The target is a ProQ/FinO domain-containing protein from Morganellaceae, possibly a single domain of it: MTRYWPELFPDGQLRPMKIGLKEDLLLDRKVRELPVSVRTLTRCLSSVSYAGGYRLTVIAGAARYDKDGHSCGTVTPEEETDSVKRLEKLRKRQAKGKAE

The starting design was a 92-residue helical minibinder: MSKKLKKLFDEIMDIAPIAMGPKVNKLQSLFKKGLVSKKAEKKVEKAFEKAIDILMNSGKPHKMMKAGDILEDVFYDVEKAAKKMEKALANS

Structure prediction before any mutation:
Amino acid sequence: MTRYWPELFPDGQLRPMKIGLKEDLLLDRKVRELPVSVRTLTRCLSSVSYAGGYRLTVIAGAARYDKDGHSCGTVTPEEETDSVKRLEKLRKRQAKGKAE
Amino acid sequence: MSKKLKKLFDEIMDIAPIAMGPKVNKLQSLFKKGLVSKKAEKKVEKAFEKAIDILMNSGKPHKMMKAGDILEDVFYDVEKAAKKMEKALANS
Repeated sequence: MTRYWPELFPDGQLRPMKIGLKEDLLLDRKVRELPVSVRTLTRCLSSVSYAGGYRLTVIAGAARYDKDGHSCGTVTPEEETDSVKRLEKLRKRQAKGKAE
Repeated sequence: MSKKLKKLFDEIMDIAPIAMGPKVNKLQSLFKKGLVSKKAEKKVEKAFEKAIDILMNSGKPHKMMKAGDILEDVFYDVEKAAKKMEKALANS
């Protein structure tokens, strides 16, 4: 994915993705006739979203970035709250497993 | 393990092999040891169906993160139940 959109995650740094990024990449793929399948592109985006480091970037007010590395929208307070609750749940789950 | 669940495992391994591989392998091991009830098996099937649908059909990053959370929660629940069952068998 970095081969075709090098500005999306500069230096491999994860950061919040633009809402609608998948659709933008699918359109750009089609226009540029890139040799990457829809399935492969979907797989890559899903893997990034699931990566543990990605959730750490989801902070209220943090910029989202498009395929060209331009800021496009921000993370909402609701998304940060949800992220904090999830991280706390996971922290408690890990602590409980060690105590047993 | 059901034929439907084997297909769902194959689909998730095609979508996210690096992120999901170790967890799917662990879950398959628990099935092989007989440590997964039919109720838990159905819970896994439902979770995988829902998560795969979101991952393949949503472009919203927040929803894709939640699909991952669905999978993590079912992995945790099944592993926890398997540990409890294994402990009970060891004590009997």

The target site is mostly helical and rich in positive charge, with Arg39 and Arg43 in one stretch and Arg86, Lys89 and Arg93 in another. It also offers acidic Asp82 and nonpolar surface around Met17, Leu45 and Tyr50. All structures and binding effects here were computed with a model, not measured. Each mutant was compared with the best design so far, called the reference.

## Ala40Leu

Ala40Leu decreased predicted affinity. Ala40, in the binder's third helix, had no consistent contact with the target, and the mutant could not be placed reliably. The larger leucine may have disturbed the binder's own packing, but the contacts offer no explanation.

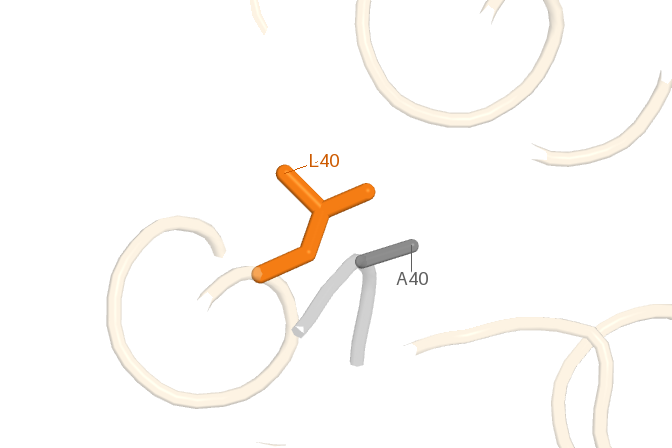
Ala40Leu, with the old side chain in gray and the new in orange; target residues, blue in other close-ups, are too distant to appear. In every panel, a dashed line is a polar contact in that particular model; the text follows the consensus of the predictions, so the two can differ.

## Lys66Arg

With Lys66Arg, predicted affinity fell. Lys66, in the binder's fourth helix, had formed a salt bridge with target Asp82, whereas the mutant's binding mode was uncertain. Arginine keeps the positive charge, so its longer reach or broader tip may have fitted poorly.

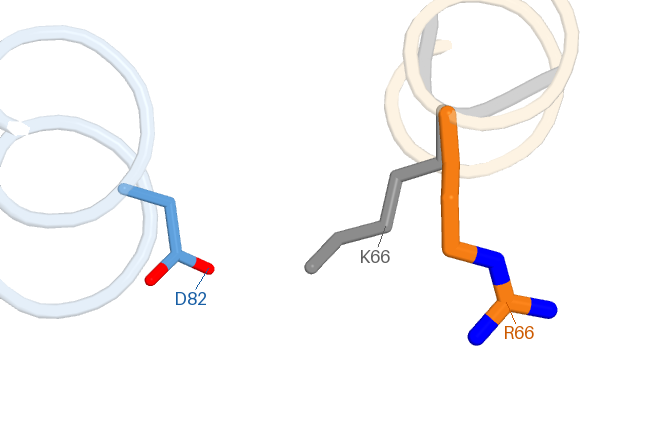
Lys66Arg beside target Asp82.

## Asp73Asn

Asp73Asn was expected to hurt binding. On the fourth helix, Asp73 had paired with target Arg86, Lys89 and Arg93. Asparagine is similar in size but neutral, which suggests that this basic cluster needs a negative partner. The mutant gave no dependable complex to inspect.

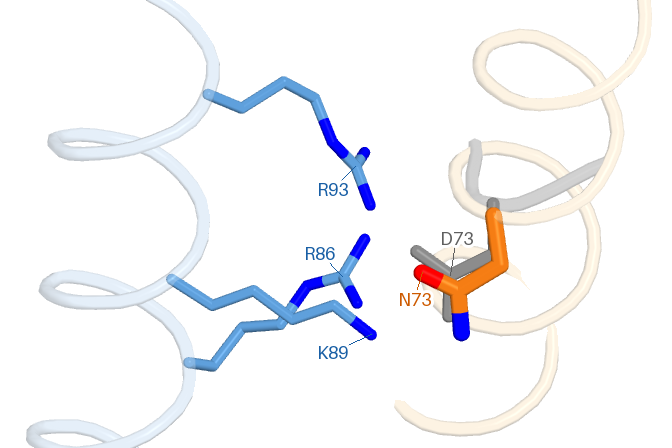
Asp73Asn overlaid on the reference pose, with target Arg86, Lys89 and Arg93.

## Tyr76Asp

The calculation disfavored Tyr76Asp. One helical turn beyond Asp73, the binder's tyrosine had rested against target Arg93. Aspartate could in principle attract that arginine, but it lacks the broad face of a ring, and the model found no convincing placement for the mutant.

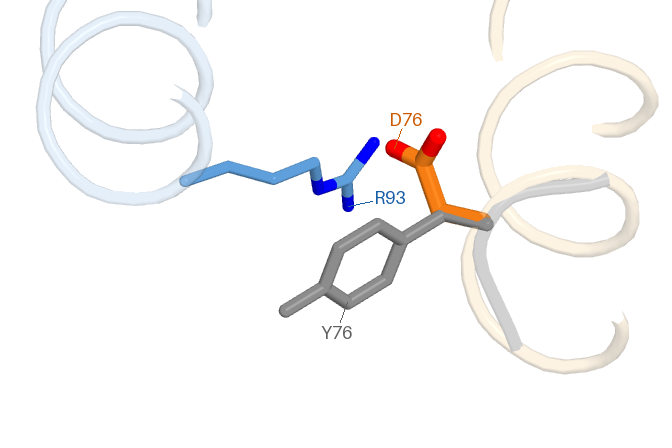
Tyr76Asp superimposed on the reference pose near target Arg93.

## Leu55Ala

Leu55Ala made the design less likely to bind, by the model. Leu55, in the third helix, had sat against target Ser46. Trimming it to a methyl group probably removed useful packing, although the mutant's position was too uncertain to confirm this.

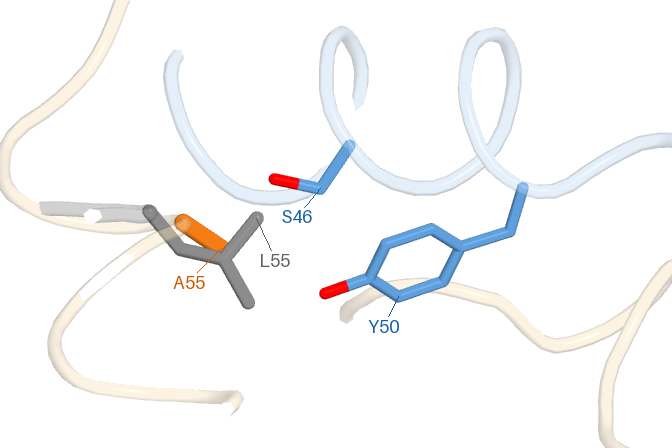
Leu55Ala with target Ser46 and Tyr50.

## His62Tyr + Met85Leu

Predicted affinity decreased for His62Tyr + Met85Leu, both in the fourth helix. His62 had touched target Glu79 and Asp82 and hydrogen-bonded to the latter, while Met85 had no regular partner. Tyrosine may have been too large for this acidic spot, but the new contacts were unresolved and neither mutation was tested alone.

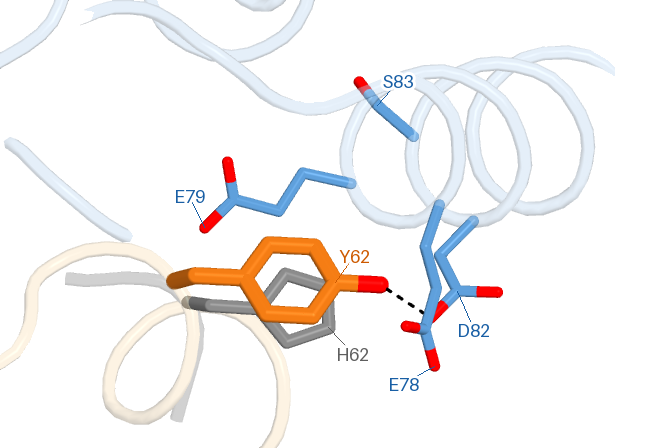
His62Tyr among target Glu78, Glu79, Asp82 and Ser83.

## Lys23Glu + Lys66Thr

Together, Lys23Glu + Lys66Thr lowered predicted affinity. Lys23, in the second helix, had made no lasting target contact, while Lys66 had paired with target Asp82. Neutral threonine cannot supply that salt bridge. This is a plausible cause, though with two mutations and no trustworthy complex it remains an inference.

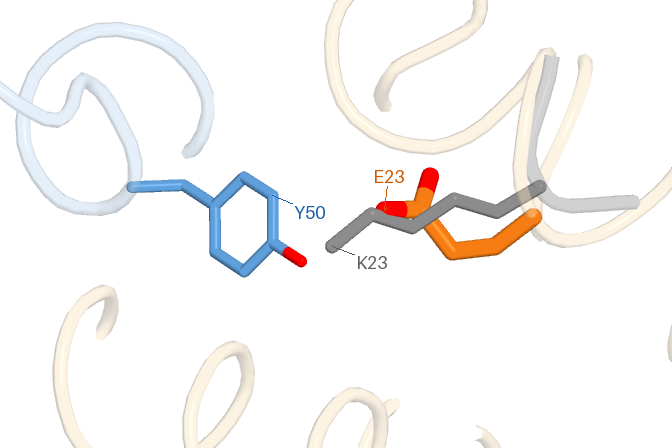
Lys23Glu laid over the reference pose, with target Tyr50.

## Met64Trp

Met64Trp increased predicted affinity. Near the start of the fourth helix, methionine had packed only against target Ser49. Tryptophan kept that contact and also reached Met17, Lys22, Leu45 and Ser46, so its large ring probably covered surface that had been underused.

Elsewhere, binder Glu11 and Asp14 gained salt bridges to target Arg39 and Arg43, respectively, and binder Ile15 settled against Arg43. This mutant became the reference.

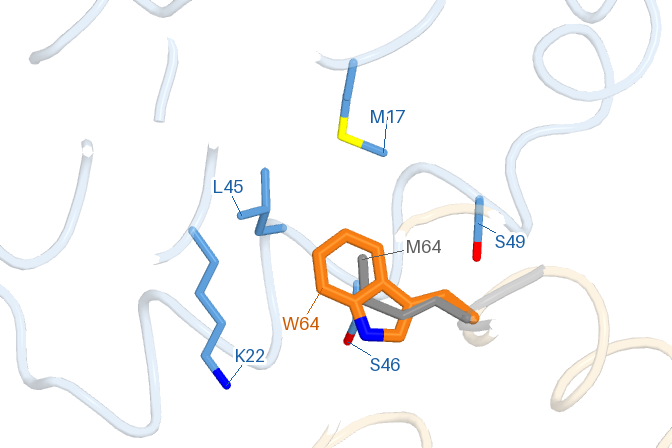
Met64Trp with target Met17, Lys22, Leu45, Ser46 and Ser49.

## Met56Glu + Trp64Met

Predicted affinity fell with Met56Glu + Trp64Met. The pair removed the new tryptophan and put a charge in place of third-helix Met56, which had lain against target Arg39, Thr42 and Arg43. No clear binding mode emerged. The reversion alone could explain the decline, so this says little about glutamate at position 56.

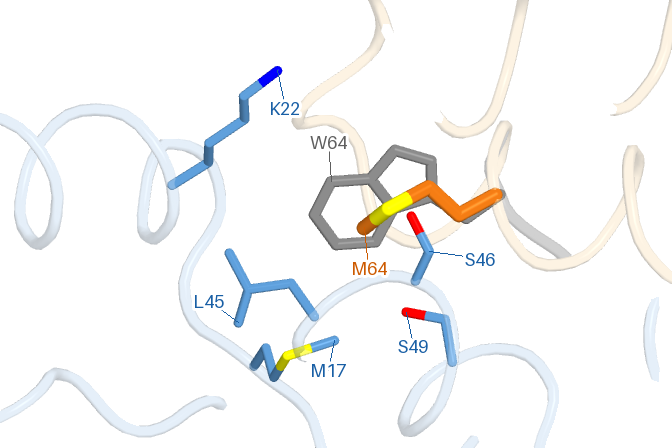
Trp64Met beside target Met17, Lys22, Leu45, Ser46 and Ser49.

## Gly21Lys + Leu30Asp

With Gly21Lys + Leu30Asp, predicted affinity rose sharply. Neither second-helix position held a stable target contact before or after, so direct contacts do not explain the gain. Binder Asp14 and Ile15 picked up packing against target Arg39, and Ile15 also met Thr42. Their respective salt bridge and packing with target Arg43 disappeared, as did a backbone hydrogen bond from binder Leu55 to target Ser46.

The mutations may have adjusted how the helices sat, but their effects cannot be separated. Both joined Trp64 in the new reference.

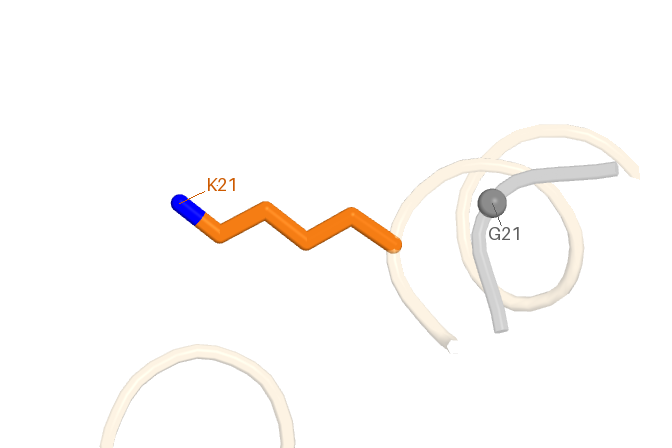
Gly21Lys, with no target residue near enough to draw.

## Tyr76Glu

Tyr76Glu was disfavored by the calculation. Glutamate still leaned on target Arg93 but formed no salt bridge with it. Binder Glu72 also exchanged its salt bridge to target Arg86 for a hydrogen bond to Tyr50. Both acids tried at position 76 fell short of tyrosine, suggesting that a ring suits this arginine better than an opposite charge does.

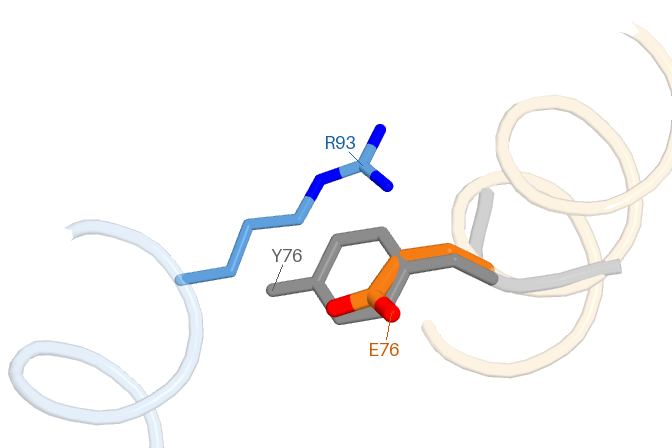
Tyr76Glu next to target Arg93.

## Ile18Asp

Ile18Asp left predicted affinity about the same, and it was not kept. This second-helix position retained its packing against target Arg43 and its backbone hydrogen bond to Ser47, and added a salt bridge to Arg43. However, binder Lys21 now lay near that same arginine, and repulsion may have offset the benefit.

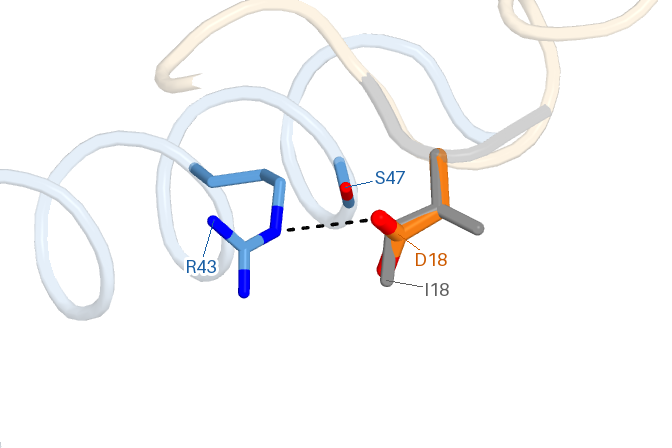
Ile18Asp with target Arg43 and Ser47.

## Leu55Phe

The calculation was essentially indifferent to Leu55Phe, so leucine stayed. Phenylalanine preserved both the backbone hydrogen bond to target Lys22 and the packing against Ser46. Given the earlier alanine result, this position appeared to need hydrophobic bulk, with no clear reward for going beyond leucine.

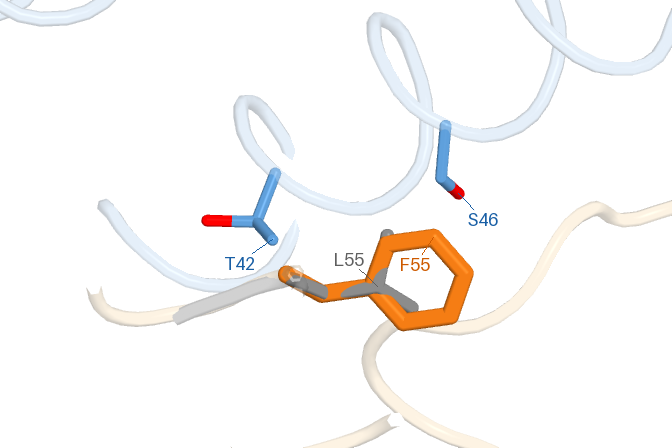
Leu55Phe near target Thr42 and Ser46.

## Met65Thr + Asp73Trp

By the model, Met65Thr + Asp73Trp was less likely to bind. On the fourth helix, Met65 had spanned target Ser49, Tyr54, Arg55 and Val58. The shorter threonine hydrogen-bonded to Ser49 but no longer reached Tyr54 or Val58. Trp73 lay against target Lys89, Leu90 and Arg93 at the cost of the aspartate's salt bridges.

Binder His62 and Lys66 also lost their polar links to target Asp82. The new contacts apparently could not replace the old, though either mutation could be responsible.

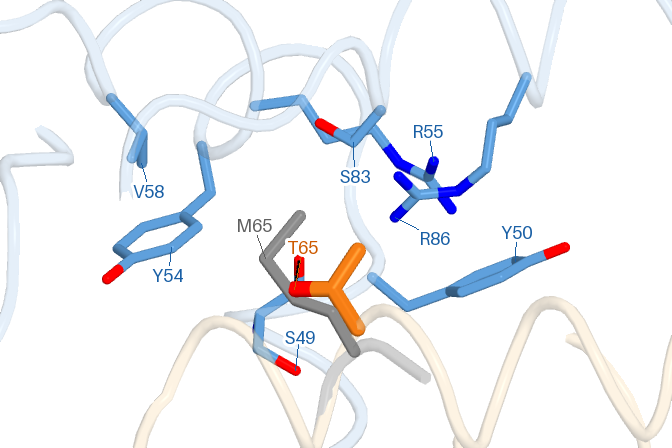
Met65Thr amid target residues including Ser49, Tyr54, Arg55 and Val58.

## Asp69Ser

Asp69Ser caused a large decrease in predicted affinity. From the fourth helix, Asp69 had formed salt bridges with target Arg55 and Arg86. Serine managed only packing and a hydrogen bond with Arg86, and the bridge from binder Lys66 to target Asp82 vanished too. A negative charge between these arginines was probably central to the interface.

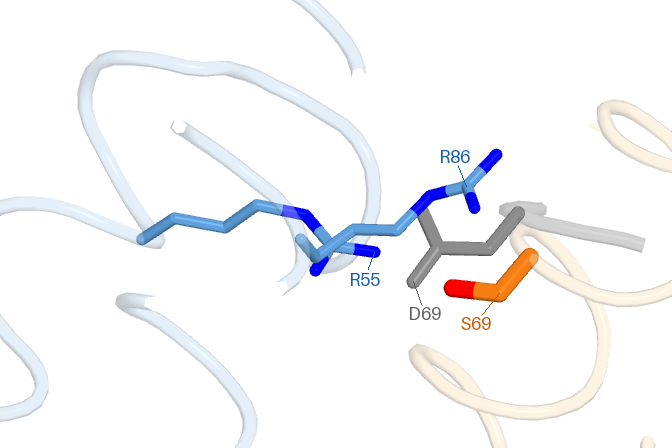
Asp69Ser with target Arg55 and Arg86.

## Lys23Arg + Leu55Ser

Lys23Arg + Leu55Ser was expected to hurt. Binder Lys23 had only grazed target Tyr50, and arginine found no consistent partner. Ser55 kept the backbone hydrogen bond to target Lys22 but lost the packing against Ser46, while binder Ile15, Ala19 and Glu72 each lost a contact. This fits a need for bulk at position 55, although the serine was not tested alone.

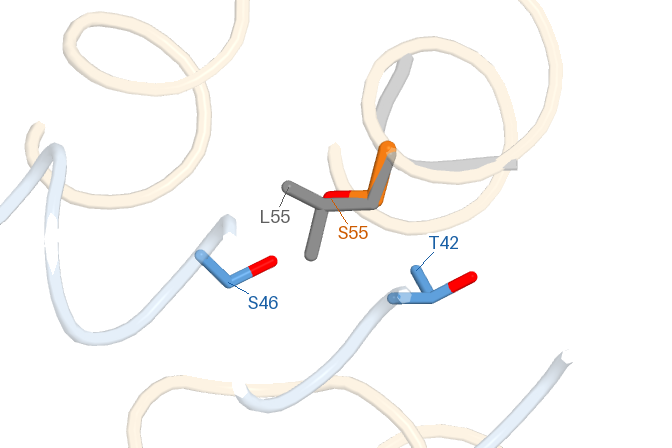
Leu55Ser beside target Thr42 and Ser46.

## Ile15Ser

Predicted affinity dropped with Ile15Ser. In the binder's first helix, isoleucine had nestled against target Arg39 and Thr42. Serine retained only the backbone hydrogen bond to Ser46, and binder Glu11 and Glu72 lost their salt bridges to target Arg39 and Arg86. The branched nonpolar side chain probably helped seat this helix.

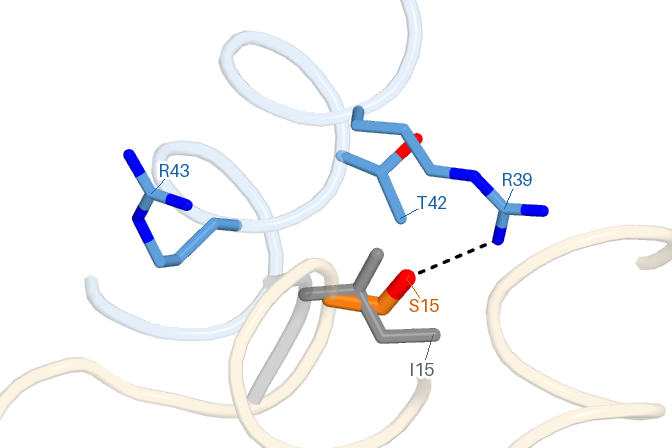
Ile15Ser with target Arg39, Thr42 and Arg43.

## Ile18Val

Ile18Val made little difference to predicted affinity, and the reference stood. Like isoleucine and aspartate, valine touched target Arg43 and made the backbone hydrogen bond to Ser47. That bond does not require a particular side chain, which may explain the tolerance here.

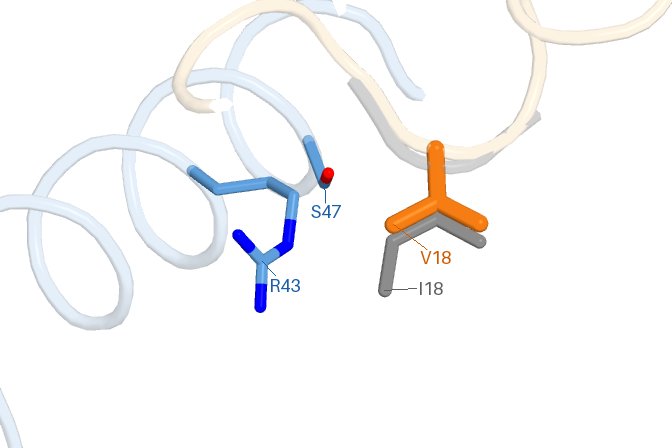
Ile18Val alongside target Arg43 and Ser47.

## The final design and its interface

The best design carried Gly21Lys + Leu30Asp + Met64Trp, with a confidently modelled interface and far higher predicted affinity than the start: MSKKLKKLFDEIMDIAPIAMKPKVNKLQSDFKKGLVSKKAEKKVEKAFEKAIDILMNSGKPHKWMKAGDILEDVFYDVEKAAKKMEKALANS

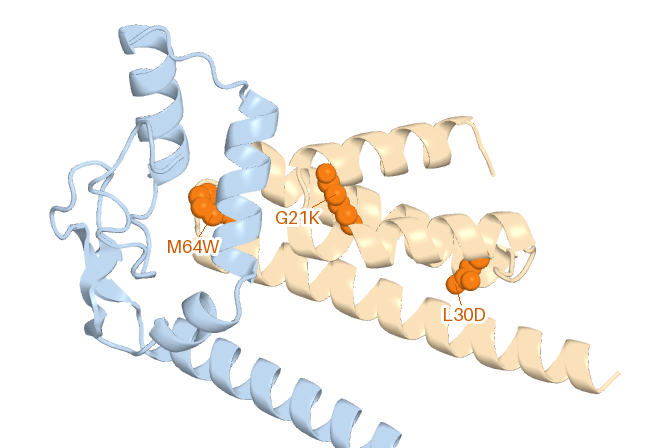
The final complex, with the target in pale blue, the binder in pale orange, and the side chains from Gly21Lys, Leu30Asp and Met64Trp as orange spheres.

Against this target, the predictions favor a fourth helix that combines well-placed charges with broad packing. Binder Asp69 should face target Arg55 and Arg86, and binder Asp73 should face Arg86, Lys89 and Arg93. A large aromatic at position 64 covers target Met17, Lys22 and Leu45, while Tyr76 suits target Arg93 and Lys66 suits target Asp82. Binder His62 and Met65 look worth keeping, though they were changed only in double mutants.

On the other helices, the model prefers hydrophobic bulk at binder positions 15 and 55 and accepts isoleucine, valine or aspartate at 18. It also favors Lys21 with Asp30, a pair whose benefit seems indirect.

The predictions argue against neutralizing the binder's Asp69 or Asp73, shrinking Ile15, Leu55 or Trp64, or putting leucine at position 40. Matching charges is not enough either: acids at position 76 and arginine at 66 were all expected to weaken binding.